A lysine on one helix of the target, a bacterial RelE/ParE family toxin from a type II toxin-antitoxin system, lay where the framework and CDR3 of the starting nanobody met. Nothing was measured at the bench, and all structures and effects on binding are computed predictions.

Target sequence: MRIFKTKDFDKDASGNGVPDNALVEAARRAEAGLLDAELGKFLIKQRIARTRSGRSRGFRAIAVFRKNDLAVFVHLFGKNEKSSLSPAEEGTFREAAKIIAALPQDKIAALVAAGEWIEVEQ

Starting nanobody: QVQLQESGGGLVQAGGSLRLSCAASGSGSSFAIMGWYRQAPGKQRELVAHSTSNGDTYYADSVKGRFTISRDNAKNTVYLQMNSLKPEDTAVYYCNALLSGRYSLVAEYWGQGTQVTVSS

The predicted pose of the binder on its target:
């Protein structure tokens, strides 16, 4: 399974001290069937595991997820932020999830080359 | 809303040239990827070429060296210069664009298609 961050997610994760290995752990729990919430087809919410430093404590992320294929982290809830999307936000993320889950590999590669997506090393 | 309008298709003899244009209208957003796909009768749609916003290009092996993609970011327009055309290039050519929208989420747009017919 390949794991990606959008560039906005990467900025938020870096600014909040959320390391890539915490995203790998969240994606692997989802791959094992341990979903913290399903928000729609291909759209999940996952807790971000604590780091030793405690920097990622209390974070949750929205990801586009397709088992045995990909996880794309698209939204990070802040430490003191609500951990639910509004109905309008949910609609936006659900529509994007359909597009993202259907992207062929050549378009994924182009998004990475353009700097819109960052692939997470595992 | 964003709309893609292709032009430049038509009938051409083998060995000839055509230039396709695709203009995006709507918001002044820049597109992360713009490109061209084609679909011949009875075949699946295939990528022909794309160009990223930072200038990277990709070409399918079947067109490499004959086709050139270029962008005019000020006009939100992508071009496909098609040289040394062959009958197997006959297809409907579709413009495709990927935009980073709200929350850096991907939005995808397709044109209506333009017919290219290469006679022997």
């Amino acid at each position: 399974m390949r794991i990606f961050k959008t560039k906005d997610f990467d900025k938020d994760a870096s600014g909040n001290g959320v390391p890539d290995n915490a995203l790998v752990e969240a994606a692997r729990r989802a791959e094992a069937g341990l979903l913290d919430a399903e928000l729609g087809k291909f759209l999940i919410k996952q807790r971000i595991a604590r780091t030793r430093s405690g920097r990622s404590r209390g974070f949750r992320a929205i990801a586009v997820f397709r088992k045995n294929d990909l996880a794309v982290f698209v939204h990070l809830f802040g430490k003191n932020e609500k951990s639910s999307l509004s109905p309008a936000e949910e609609g936006t993320f659900r529509e994007a999830a359909k597009i993202i889950a259907a992207l062929p590999q050549d378009k994924i590669a182009a998004l990475v080359a353009a700097g819109e997506w960052i692939e997470v090393e595992q | 809303q964003v709309q893609l309008q292709e032009s430049g298709g038509g009938l051409v003899q083998a060995g000839g040239s055509l230039r396709l244009s695709c203009a995006a209208s709507g918001s002044g957003s820049s597109f992360a990827i713009m490109g061209w796909y084609r679909q011949a009768p009875g075949k699946q749609r295939e990528l022909v070429a794309h160009s990223t916003s930072n200038g990277d290009t990709y070409y399918a092996d079947s067109v490499k060296g004959r086709f050139t993609i270029s962008r005019d970011n000020a006009k939100n327009t992508v071009y496909l210069q098609m040289n040394s055309l062959k009958p197997e290039d006959t297809a409907v050519y579709y413009c495709n664009a990927l935009l980073s929208g709200r929350y850096s989420l991907v939005a995808e747009y397709w044109g209506q298609g333009t017919q290219v017919t290469v006679s022997s």

Numbering is sequential along each chain and follows no antibody scheme, making that lysine target K107. All swaps were made in the binder, and each mutant was compared with the working design, the best found up to that point.

The first mutant, L98P/S100H, altered CDR3 where L98 rested against target K107 and S100 hydrogen-bonded to target E116. It was strongly disfavored by the calculation, and no reliable complex emerged. Proline may have distorted the loop, but the effects of the two swaps could not be separated.

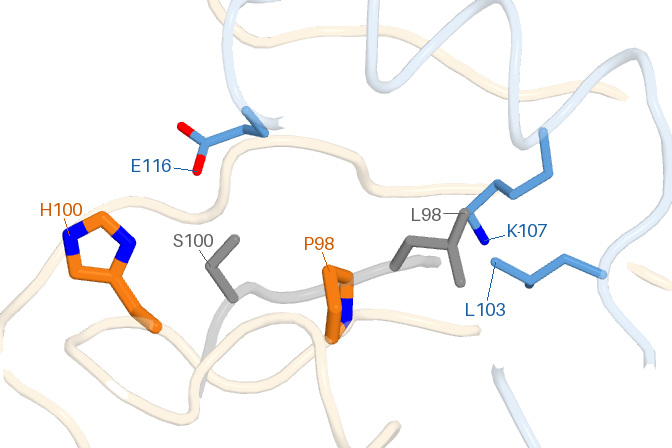
L98P/S100H is shown near target L103, K107 and E116, with old side chains in gray, new ones in orange and target residues in blue. Dashes in these pictures mark polar contacts in a single prediction; a bond that most other predictions lack is treated as absent in the text.

E108S replaced the CDR3 glutamate that formed a salt bridge with target K107. The swap was expected to hurt. Serine only grazed target I99, and neighboring CDR3 contacts shifted, probably without making up for the lost charge pair.

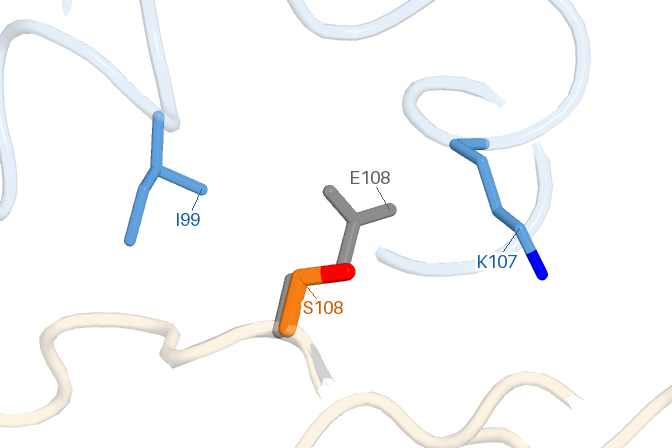
E108S is shown with target I99 and K107.

S100G/E108N changed both the serine bonded to target E116 and the glutamate paired with target K107. The calculation disfavored it heavily and could not place the binder with confidence. Disturbing both polar anchors while making the loop more flexible was a plausible cause, though neither swap could be blamed alone.

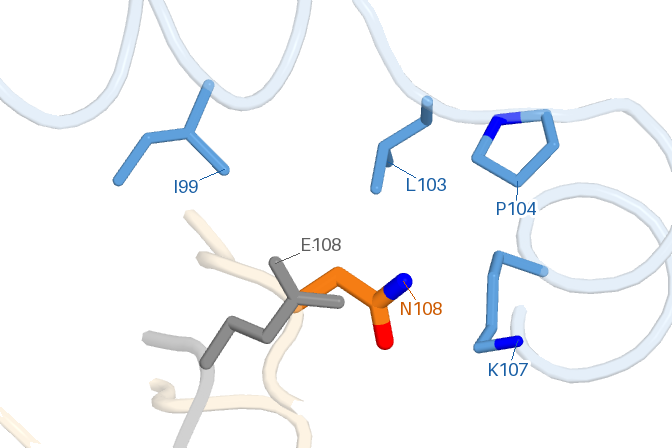
E108N is shown with target I99, L103, P104 and K107.

L98E put a carboxylate in place of the leucine lying against target K107. This was expected to hurt badly, and the binding mode became uncertain. Despite the nearby positive charge, the position may need a nonpolar group against the lysine's hydrocarbon stem, where burying an acid would be costly.

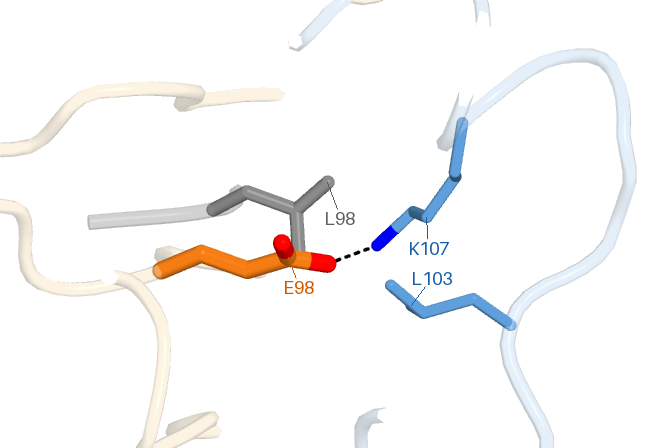
L98E is shown beside target L103 and K107.

In S104K, lysine replaced the CDR3 serine that touched and hydrogen-bonded to target D8. The mutant was disfavored by the calculation. The lysine found no stable partner, and binder Y103 lost its hydrogen bond to target E89. A long side chain apparently could not use the close approach to the aspartate that suited serine.

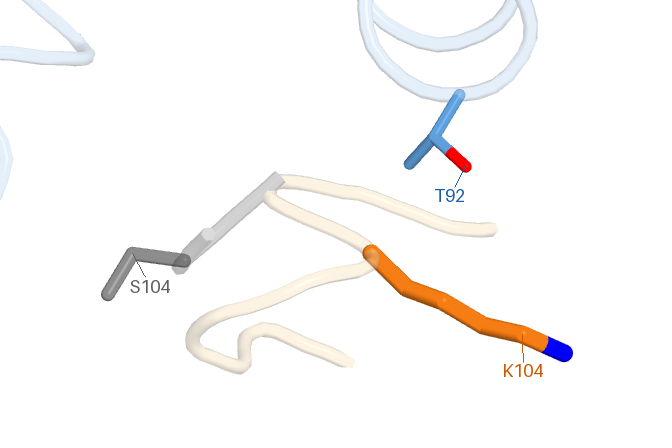
S104K is shown with target T92, with the old binder laid onto the new pose.

N96R exchanged the CDR3 asparagine that hydrogen-bonded to target K107 for arginine. The calculation disfavored the swap by a wide margin, yielding no dependable arrangement of the two proteins. A bulky cation beside the lysine probably brought both crowding and repulsion.

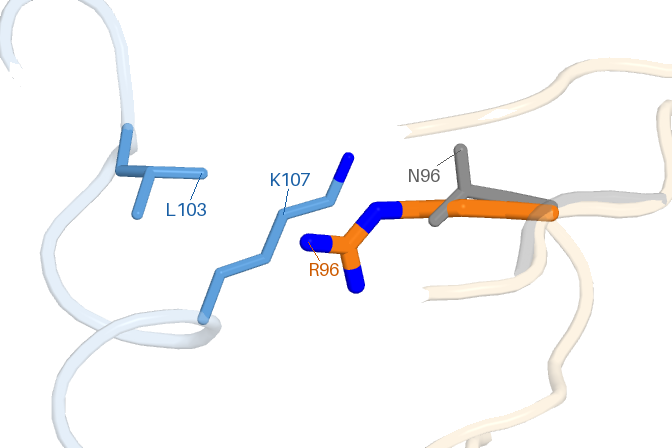
N96R is shown with target L103 and K107, with the mutant laid onto the earlier design's pose.

S100K placed lysine where serine had hydrogen-bonded to target E116. It was expected neither to help nor to hurt, and was not kept. A salt bridge to that glutamate formed, but packing by binder A32, L47 and V106 was lost as other contacts appeared, so gains and losses may have cancelled.

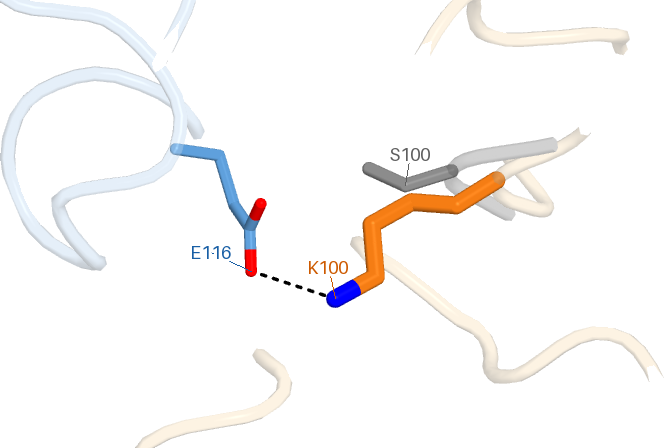
S100K is shown with target E116.

In CDR2, N54I replaced an asparagine hydrogen-bonded to the backbone of target A113. The calculation had no clear preference, so the asparagine stayed. Isoleucine leaned on target A114, suggesting that nonpolar contact could roughly stand in for the hydrogen bond.

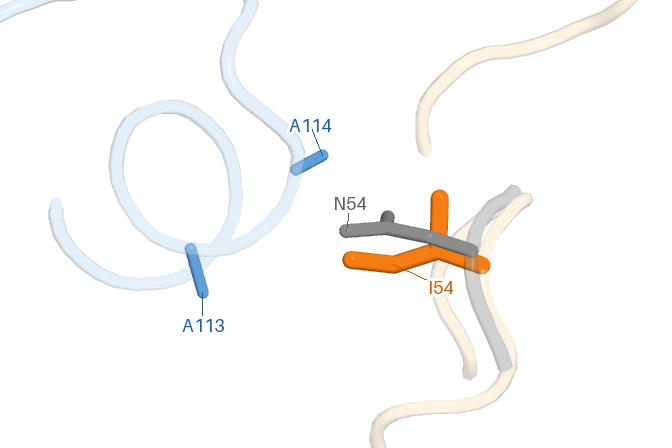
N54I is shown next to target A113 and A114.

S104N substituted an amide for the hydroxyl bonded to target D8. This swap was expected to hurt. Asparagine still touched the aspartate but made no hydrogen bond to it. Together with S104K, this suggested that the position suited a small hydroxyl better than longer polar groups.

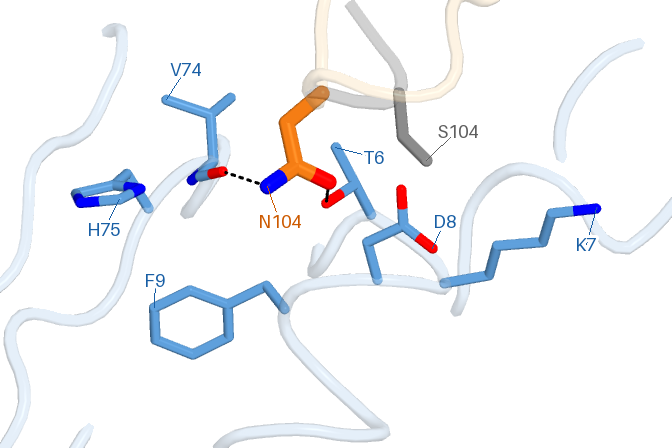
S104N is shown with target T6, K7, D8, F9, V74 and H75.

L105T altered the CDR3 leucine seated among target V74, T92, F93 and A96. The calculation disfavored it. Threonine reached only target T92 and A96, while binder S104 traded its hydrogen bond with target D8 for bonds to target T6 and the V74 backbone. The shorter, more polar residue likely underfilled a largely hydrophobic pocket.

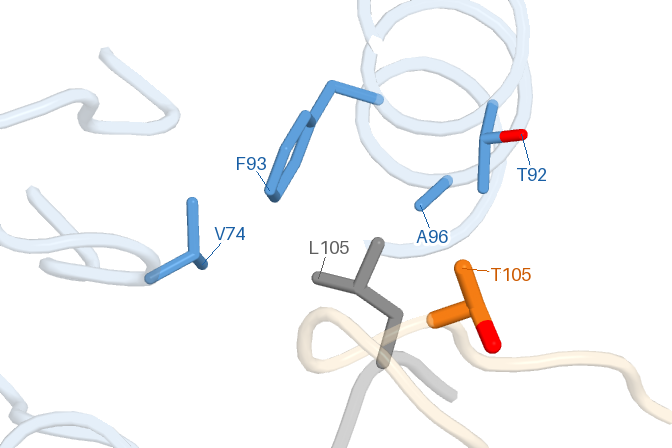
L105T is shown among target V74, T92, F93 and A96.

V106I added a carbon to the CDR3 valine that contacted target L111 and W117. It was expected to help, and the mutant became the working design. Isoleucine kept the same partners, and binder S104 gained backbone-mediated hydrogen bonds with target D8. Fuller occupation of the hydrophobic patch may have seated the loop better.

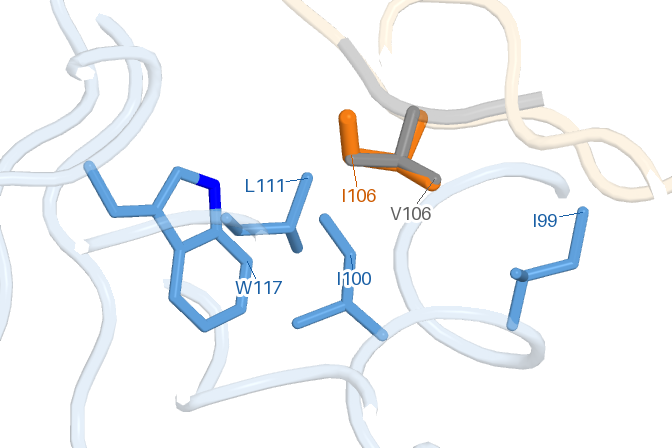
V106I is shown with target I99, I100, L111 and W117.

On that background, E108W put tryptophan in place of the glutamate salt-bridged to target K107. The mutant was sharply disfavored by the calculation, with no trustworthy pose. Tryptophan removed the charge, as serine had, and its bulk probably added a clash.

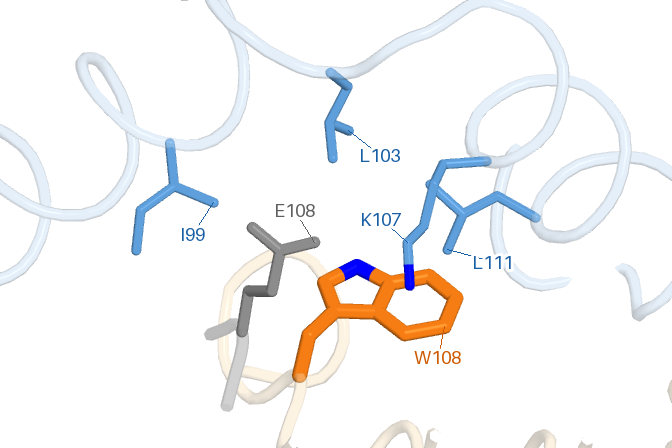
E108W is shown with target I99, L103, K107 and L111.

A107Y enlarged a CDR3 alanine that only brushed target I99. The calculation favored the swap, which joined V106I in the working design. Tyrosine made just glancing contact with target T92 and I99, so the contacts did not explain the gain.

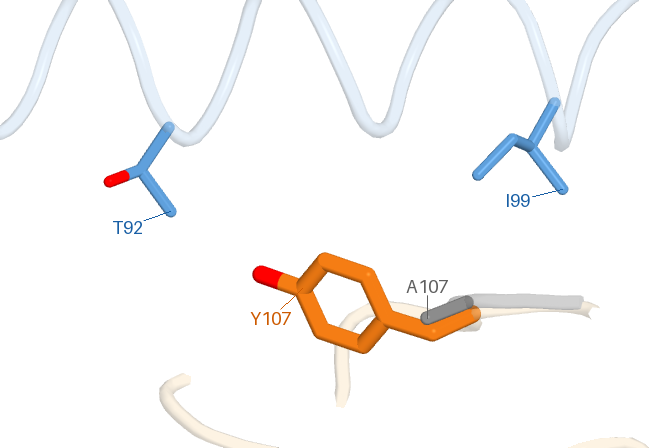
A107Y is shown near target T92 and I99.

N96D turned the amide hydrogen-bonded to target K107 into an acid. Predicted binding was essentially unchanged, and the swap was not carried forward. Aspartate formed a salt bridge with the lysine, but perhaps added little because binder E108 already supplied a countercharge.

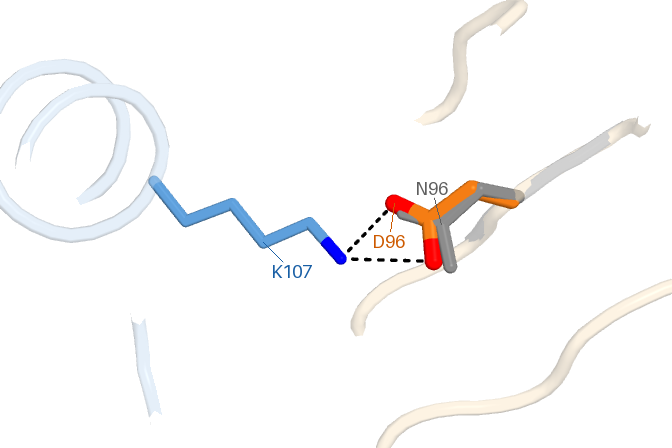
N96D is shown with target K107.

A32V/I33V changed CDR1, where A32 lay against target E116 and I33 against target A110 and L111. The pair was expected to help and entered the working design. V32 skimmed target L111, A114 and E116, while V33 retained packing with target A110 alone. These lighter contacts offered no clear reason for the gain, and neither swap could be credited separately.

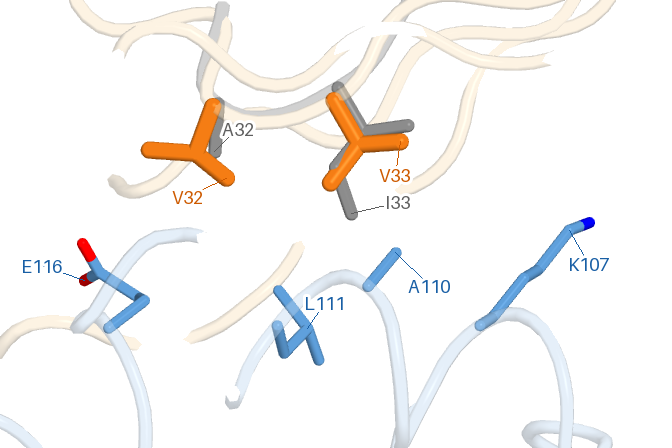
A32V/I33V is shown with target K107, A110, L111 and E116.

N54Y/Y103H combined swaps in CDR2 and CDR3. In the working design, N54 bonded to the target A113 backbone and touched target A114, while Y103 lay against target H75 and F93 and hydrogen-bonded to target E89. The calculation disfavored the pair. Y54 kept only target A114 and H103 only target F93, although binder R102 gained a salt bridge with target E89. The lost hydrogen bonds and packing probably outweighed that bridge, with each swap's share unknown.

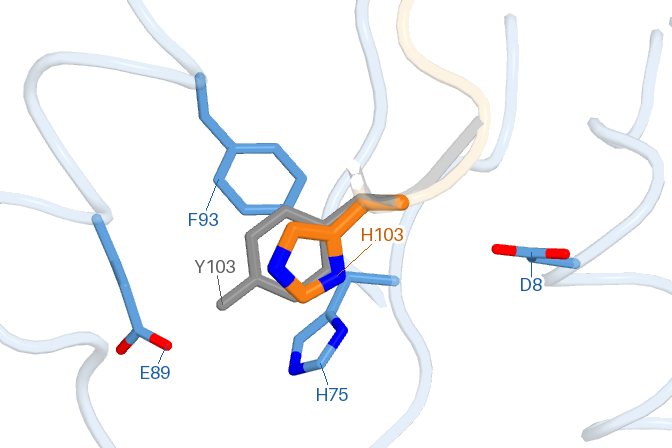
Y103H is shown with target D8, H75, E89 and F93.

The best design overall carried A32V/I33V/V106I/A107Y. The calculation strongly favored it over the starting nanobody, and its interface was predicted with confidence.

Final nanobody: QVQLQESGGGLVQAGGSLRLSCAASGSGSSFVVMGWYRQAPGKQRELVAHSTSNGDTYYADSVKGRFTISRDNAKNTVYLQMNSLKPEDTAVYYCNALLSGRYSLIYEYWGQGTQVTVSS

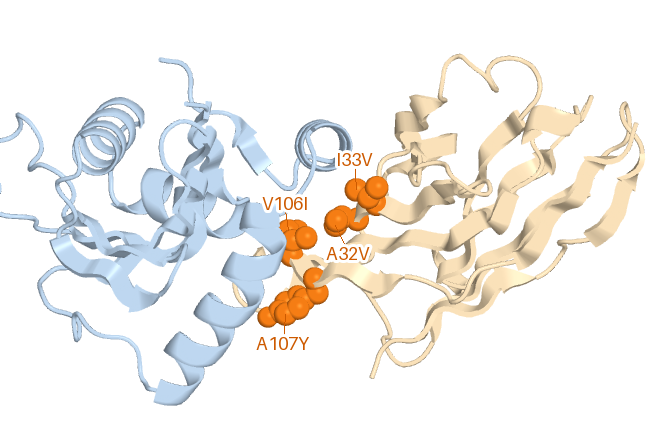
The whole final complex is shown with the target in pale blue, the binder in pale orange and side chains that differ from the start as orange spheres.

Taken together, the predictions favored a binder that surrounded target K107 with glutamate at position 108, leucine at 98 and a short amide or acid at 96. They also favored a CDR3 with serine at 104 facing target D8, leucine at 105 in the pocket around target F93, and isoleucine at 106 against target L111 and W117. Binder Y103 bridged target H75, E89 and F93, while unvaried Y37, L47, H50 and T52 covered the target helix from D106 to A114. Binder position 100 accepted serine or lysine opposite target E116, and position 54 accepted asparagine or isoleucine. Tyrosine at binder 107 and the valine pair at 32 and 33 were favored for less evident reasons. The predictions argued against arginine at 96, an acid at 98, loss of the acid at 108, longer side chains at 104 and a smaller polar one at 105. A new salt bridge did not by itself improve predicted binding, whereas the favored swaps adjusted nonpolar or aromatic side chains and left the existing polar anchors in place.